Reading the interface between a nanobody and S-adenosylmethionine decarboxylase

The starting design is a nanobody (VHH) that sits against S-adenosylmethionine decarboxylase with all three of its CDR loops. Every structure and binding effect described here is computed, and none is measured.

Target sequence: MMNNWRELAADIIRQRLIVEGTLHSPFTAEQMTKYCSEITKVLNMTSVTAPVCNYDGDYGWCAYMHWKESGMHIYAWDERTPSFFSVDIYTCKYFEPSDAVEYTKNFFGEQLINIVWKE

Starting design: EVQLVESGGGLVQPGGSLRLSCAASGFTIDDTTHIHWVRRAPGKGEELVARLNLFILKTYYADSVKGRFTISADISKNTAYLQMNSLRVEDTAVYYCARERGGGAGRNPLEVLGHWGQGTLVTVSS

Predicted complex (target, then binder):
């Protein structure tokens, strides 16, 4: 199937970043709340609400962070070996992608096995 | 209310050094602050020269200044700095410090800057 992407509204800014990784131990709800709070500061975004963390019995923990500049979604598979997480960032305000990647590496430290990202 | 005041510019010979200061007032430089140095050379547009993210202690430098310029901040003095070494004629420009604004849209690092200083002139010539 061919890619049909074209700009329908070129004046609207939409910057995206996916950061994924594997962990020696699960990405906990406590960590997700901290991650959301800190990355908001790292990227200089403006919170609209507190982070929303939920456990879906089928998948694991997830978190949503709502910014005036749009937001971020985190999803974790904490029953896997190794544990896996995926972070989606979507904003109308430019942010430096390497800031998010470096922060994520530092946040997990020795807990992190592998990390990958895609713009 | 929010102000950034640059100082330390002047005339210097090629190979020389200068240290620019950016004194902030109306806000506190802290770990949420992104400080930028931007320059405008004669007849050219704005170039992001250096950027500091204090939360992750990460710096960015334009390729043209890497290894020669160092951005830093002294939180106790509410001041950011740009140390410029091994200066070249091509570094001649008005240098501005700027803070990333909260909120709003922006497509690139320059468009997200909300507060700019008045600038300080650096002239590098024999």
């Amino acid at each position: 199937m061919m890619n049909n992407w074209r700009e329908l509204a070129a004046d609207i800014i939409r910057q995206r970043l996916i950061v994924e990784g594997t962990l020696h131990s699960p990405f906990t709800a406590e960590q997700m709340t901290k991650y959301c709070s800190e990355i908001t500061k790292v990227l200089n975004m403006t919170s609209v609400t507190a982070p929303v963390c939920n456990y879906d019995g089928d998948y694991g923990w997830c978190a949503y962070m709502h910014w005036k500049e749009s937001g971020m979604h985190i999803y974790a598979w904490d029953e896997r070996t190794p544990s896996f997480f995926s972070v989606d960032i979507y904003t109308c305000k430019y942010f430096e992608p390497s800031d998010a990647v470096e922060y994520t590496k530092n946040f997990f430290g020795e807990q992190l096995i592998n990390i990958v990202w895609k713009e | 209310e929010v102000q950034l005041v640059e100082s330390g510019g002047g005339l210097v010979q090629p190979g020389g050094s200068l240290r620019l200061s950016c004194a902030a007032s109306g806000f506190t430089i802290d770990d949420t602050t992104h400080i930028h140095w931007v320059r405008r050379a004669p007849g050219k547009g704005e170039e992001l020269v250096a950027r500091l993210n204090l939360f992750i202690l990460k710096t960015y430098y334009a390729d043209s200044v890497k290894g020669r310029f160092t951005i830093s901040a002294d939180i106790s003095k509410n001041t950011a700095y740009l140390q410029m070494n091994s200066l070249r004629v091509e570094d001649t420009a008005v240098y501005y410090c700027a803070r990333e604004r909260g909120g709003g849209a922006g497509r690139n690092p320059l468009e997200v800057l909300g507060h700019w200083g008045q600038g300080t002139l650096v002239t590098v010539s024999s």

Numbering runs sequentially along each chain, without an antibody scheme. CDR1 lies along target residues K41 to N44. CDR2 faces a helical surface, resting F55 and I56 on target V42 and Y103 while R51, N53 and K58 gather around target D99. CDR3 reaches across the target's loops, including E69 and the stretch from C92 to Y94. Each design is made from, and compared with, the best one so far, called the parent sequence.

Set against the parent sequence, the N53Q design is predicted to bind less well. In CDR2, N53 hydrogen-bonds to both target D99 and the backbone of target V42, whereas glutamine keeps only the V42 bond. The amide group is the same, so the extra methylene probably moves it out of position to bridge both partners.

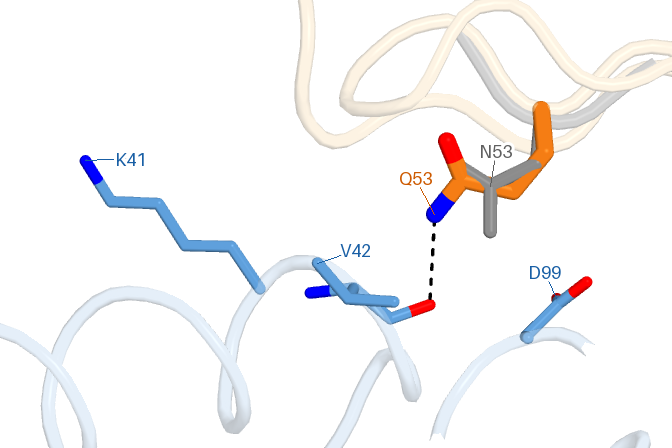
N53Q with target K41, V42 and D99, showing the old side chain in gray, the new one in orange and target residues in blue. Dashes in these pictures mark polar contacts in a single prediction; a bond that most other predictions lack is treated as absent in the text.

For K58S, also in CDR2, binding is expected to fall. Lysine forms a salt bridge with target D99, hydrogen-bonds to S98 and lies against E102. Serine offers just a hydrogen bond to D99, which suggests that this acidic patch suits a long, positively charged side chain.

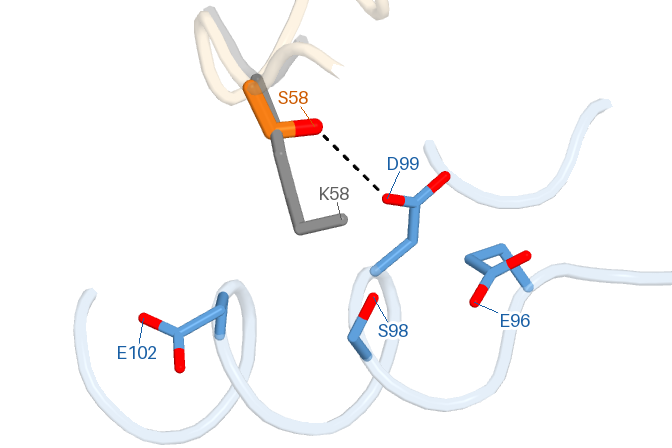
K58S with target E96, S98, D99 and E102.

Carrying R101D in CDR3, the nanobody is probably a weaker binder than the parent sequence, as modelled. The residue's backbone bond to target K93 survives, but binder E100 loses its salt bridge to K93, and binder A105 and G106 lose their contacts with target C92. Reversing the charge beside E100 may shift the loop, so that the cost appears at other positions.

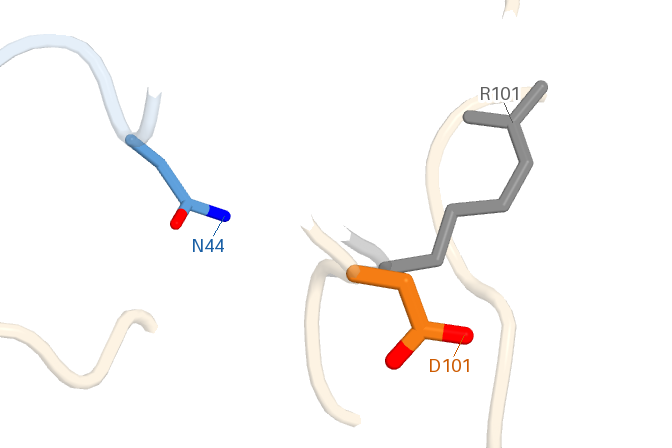
R101D with target N44.

The substitution G106E is predicted to leave the binder far inferior to the parent sequence. This CDR3 glycine pairs its backbone with those of target C92 and Y94. Glutamate loses that pairing and only grazes target I13, C92 and K93, while binder F55 comes away from target Y103. Such a close approach of backbones likely leaves little room for a large, charged side chain.

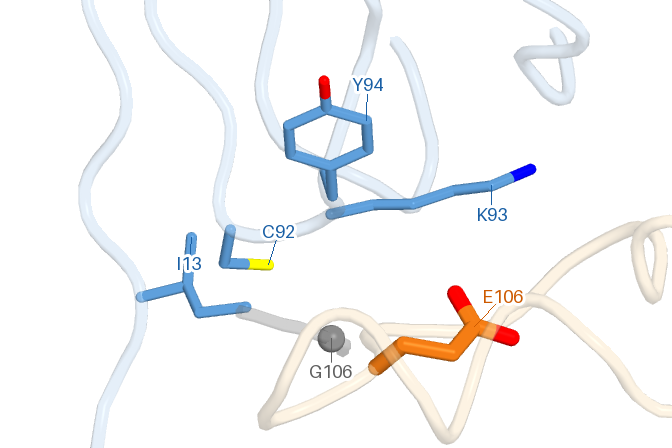
G106E with target I13, C92, K93 and Y94.

I56D is computed to be highly unfavorable for binding. The CDR2 isoleucine nestles against target V42, D99 and Y103, and with aspartate the binder cannot be placed reliably. There are thus no new contacts to interpret, but removing nonpolar bulk and bringing a negative charge close to D99 are both plausible causes.

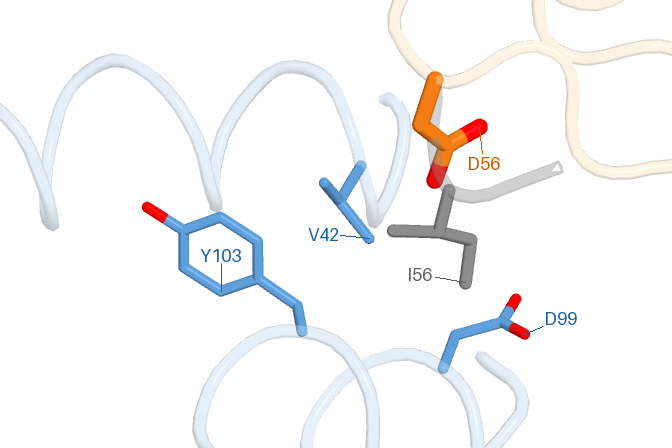
I56D with target V42, D99 and Y103.

When the E100N design is compared with the parent sequence, its predicted binding is about the same. In CDR3, E100 hydrogen-bonds to target N44 and forms a salt bridge with K93, while asparagine simply rests on N44. Those polar bonds may bring little net gain, as often happens when water competes for the same groups. The parent sequence keeps E100.

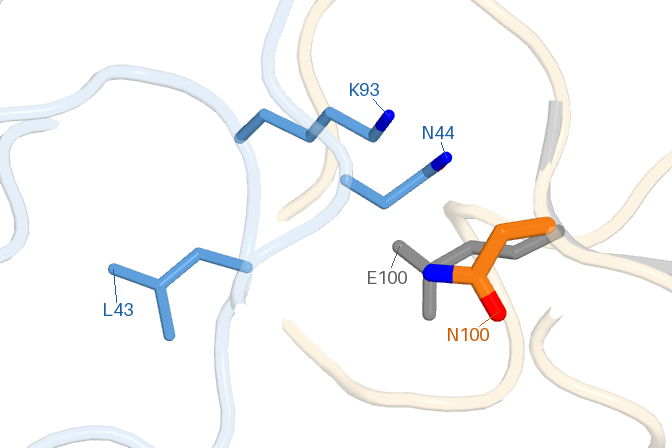
E100N with target L43, N44 and K93.

With G103R, binding is expected to drop sharply. The backbone of this CDR3 glycine hydrogen-bonds to target E69, whereas the arginine design yields no dependable bound arrangement. Arginine might look like a natural partner for E69, but the loop may need glycine's small size or its unusual range of backbone angles.

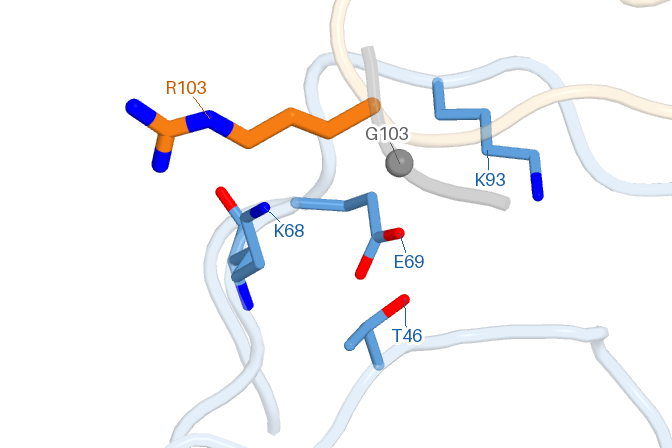
G103R laid onto the parent sequence's pose, with target T46, K68, E69 and K93.

With P109Y in CDR3, the nanobody is predicted to be a stronger binder than the parent sequence. Proline touches only target Y94. Tyrosine extends along Y94, F95 and E96 and hydrogen-bonds to the E96 backbone. The broad ring and added bond appear to outweigh the loss of contact between binder V112 and target Y94. This design becomes the parent sequence.

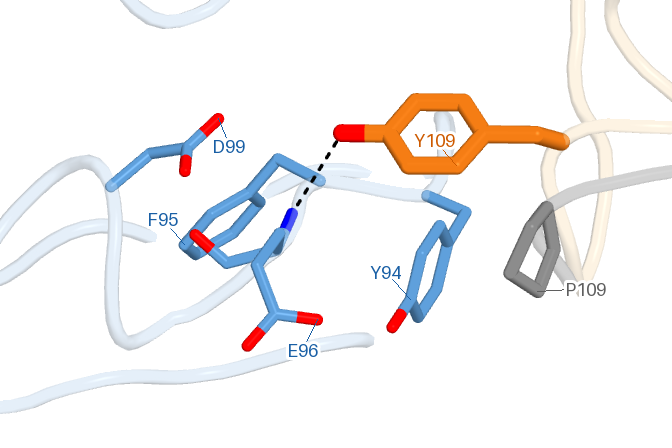
P109Y with target Y94, F95, E96 and D99.

In computed binding, G106A makes the nanobody inferior to the new parent sequence. Alanine preserves the backbone bonds to target C92 and Y94 and adds contact with K93, and binder V112 again touches Y94. However, binder Y109 loses its bond to the target E96 backbone. Even a methyl group seems to disturb the seating of the loop, though less than glutamate does.

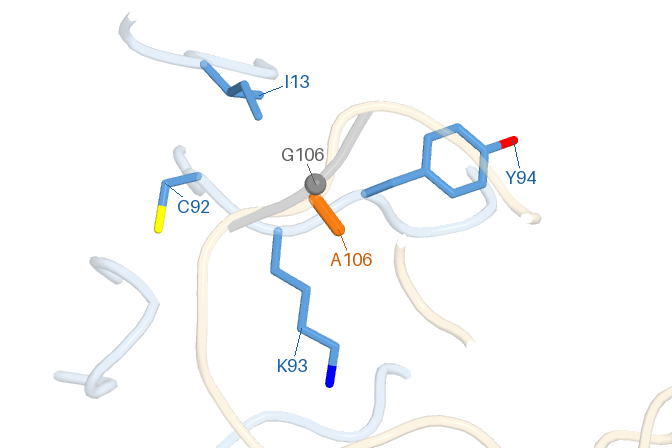
G106A with target I13, C92, K93 and Y94.

G104Y, in CDR3, is predicted to be strongly unfavorable for binding. Glycine only brushes target E69, C92 and K93, and tyrosine makes similarly faint contact with E69 and K93. Binder G103 even gains a backbone bond to target T46. The contacts do not explain the loss, although the loop's shape may depend on glycine here.

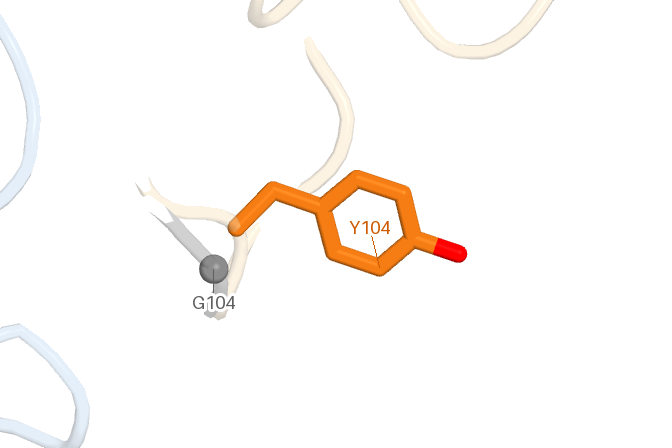
G104Y, with no target residue near enough to be drawn.

Set beside the parent sequence, the N108Y design shows weaker modelled binding. Both asparagine and tyrosine at this CDR3 position merely skim target Y94. The larger ring finds no new packing, and the contacts leave the decline unexplained.

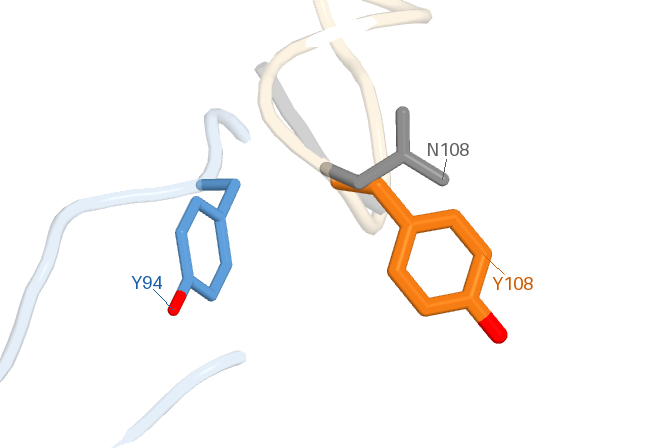
N108Y with target Y94.

For Y109D, the prediction is a steep fall in binding. Aspartate still touches target Y94 but gives up tyrosine's contacts with F95 and E96, including the backbone hydrogen bond. It is probably too short to cover this stretch, and its charge may be unwelcome near target E96 and D99.

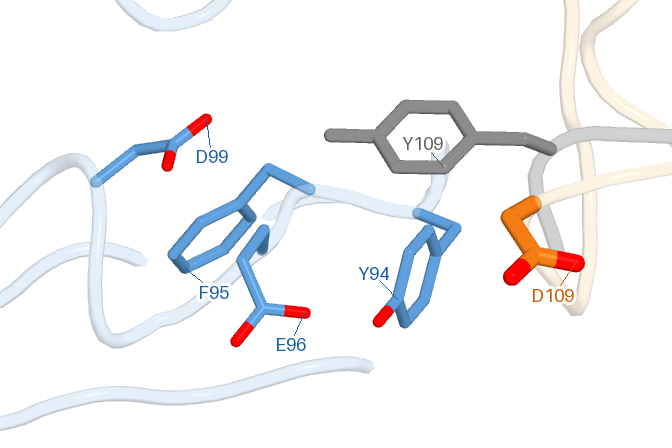
Y109D with target Y94, F95, E96 and D99.

Carrying K58S, this time alongside Y109, the nanobody is expected to bind more weakly than the parent sequence. Here lysine hydrogen-bonds to target S98 and lies against E102, and serine again replaces these with a bond to D99. This parent has no salt bridge from K58 to D99 to lose, so lysine's value likely extends to its reach and overall charge.

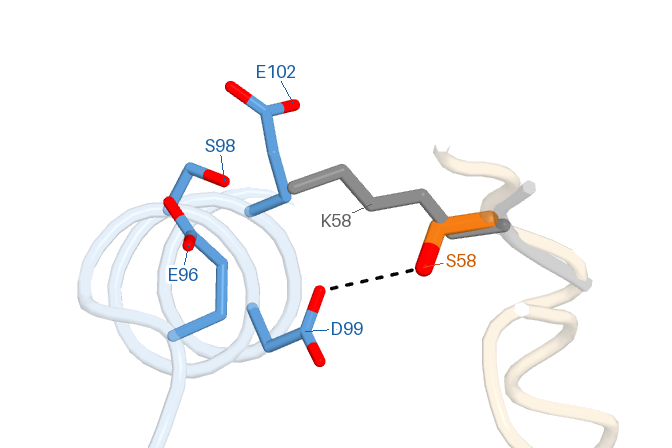
K58S in the Y109 background, with target E96, S98, D99 and E102.

T32D, in CDR1, is predicted to make the binder superior to the parent sequence. Threonine and aspartate both rest against target K41, while binder R101 loses its backbone bond to target K93, so the contacts alone do not account for the gain. Attraction between aspartate and the positive K41 is a reasonable inference, although no salt bridge appears. D32 joins Y109 in the parent sequence.

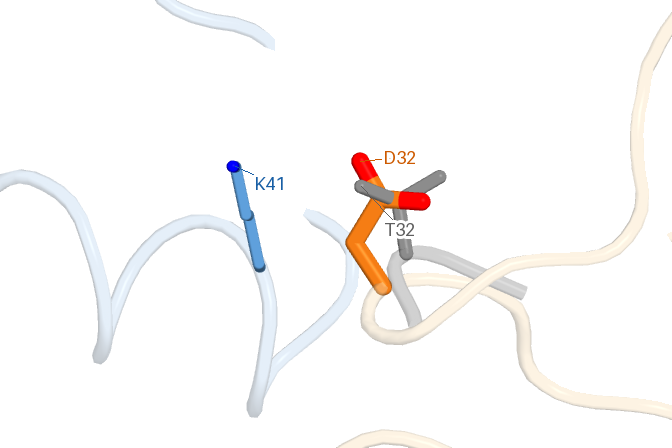
T32D with target K41.

Y109L is computed to be unfavorable for binding. Leucine touches target Y94 and E96 but loses F95 and the bond to the E96 backbone. Binder K58 regains its salt bridge to target D99, and binder R101 its backbone bond to target K93, yet these do not make up the difference. Nonpolar bulk seems to replace only part of what tyrosine offers, and Y109 stays.

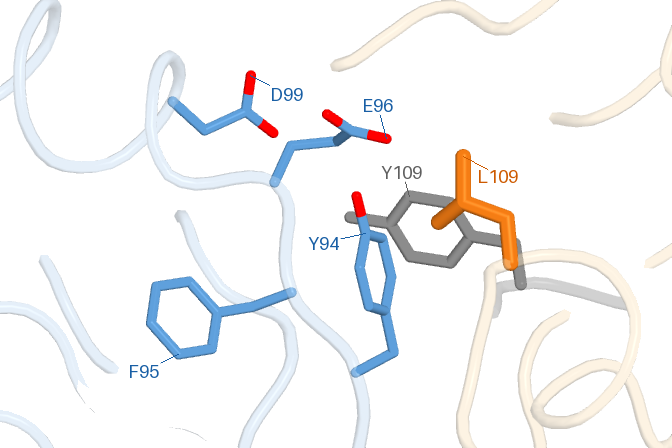
Y109L with target Y94, F95, E96 and D99.

The best design overall is T32D+P109Y. It is predicted to bind better than the starting design, and its interface is modelled with confidence.

Final design: EVQLVESGGGLVQPGGSLRLSCAASGFTIDDDTHIHWVRRAPGKGEELVARLNLFILKTYYADSVKGRFTISADISKNTAYLQMNSLRVEDTAVYYCARERGGGAGRNYLEVLGHWGQGTLVTVSS

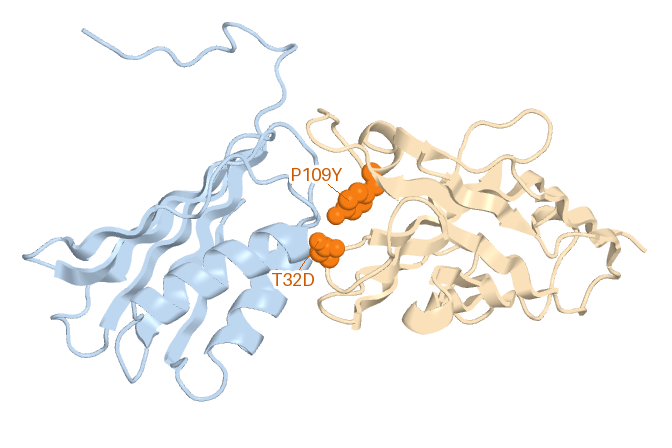
The whole final complex, with the target in pale blue, the binder in pale orange and the side chains of T32D+P109Y as orange spheres.

On the target's helices, the predictions favor a nonpolar side chain such as isoleucine at binder position 56, asparagine at 53 to bridge target V42 and D99, and a long, positive lysine at 58, which in the final complex forms a salt bridge with target E102. Aspartate is preferred to threonine at 32, beside target K41. Binder H34, R51, F55 and Y60 also contribute contacts to the final interface, but no substitution tests them.

On the target's loops, the predictions favor tyrosine at binder position 109, where it covers target Y94 to E96 and bonds to the backbone, over proline, leucine or aspartate. They also favor keeping glycine at 103, 104 and 106, along with R101 and N108, while position 100 tolerates asparagine. The changes to avoid are adding side chains to those glycines, lengthening N53, trimming K58 to serine, putting tyrosine at 108, and placing aspartate at 56, 101 or 109.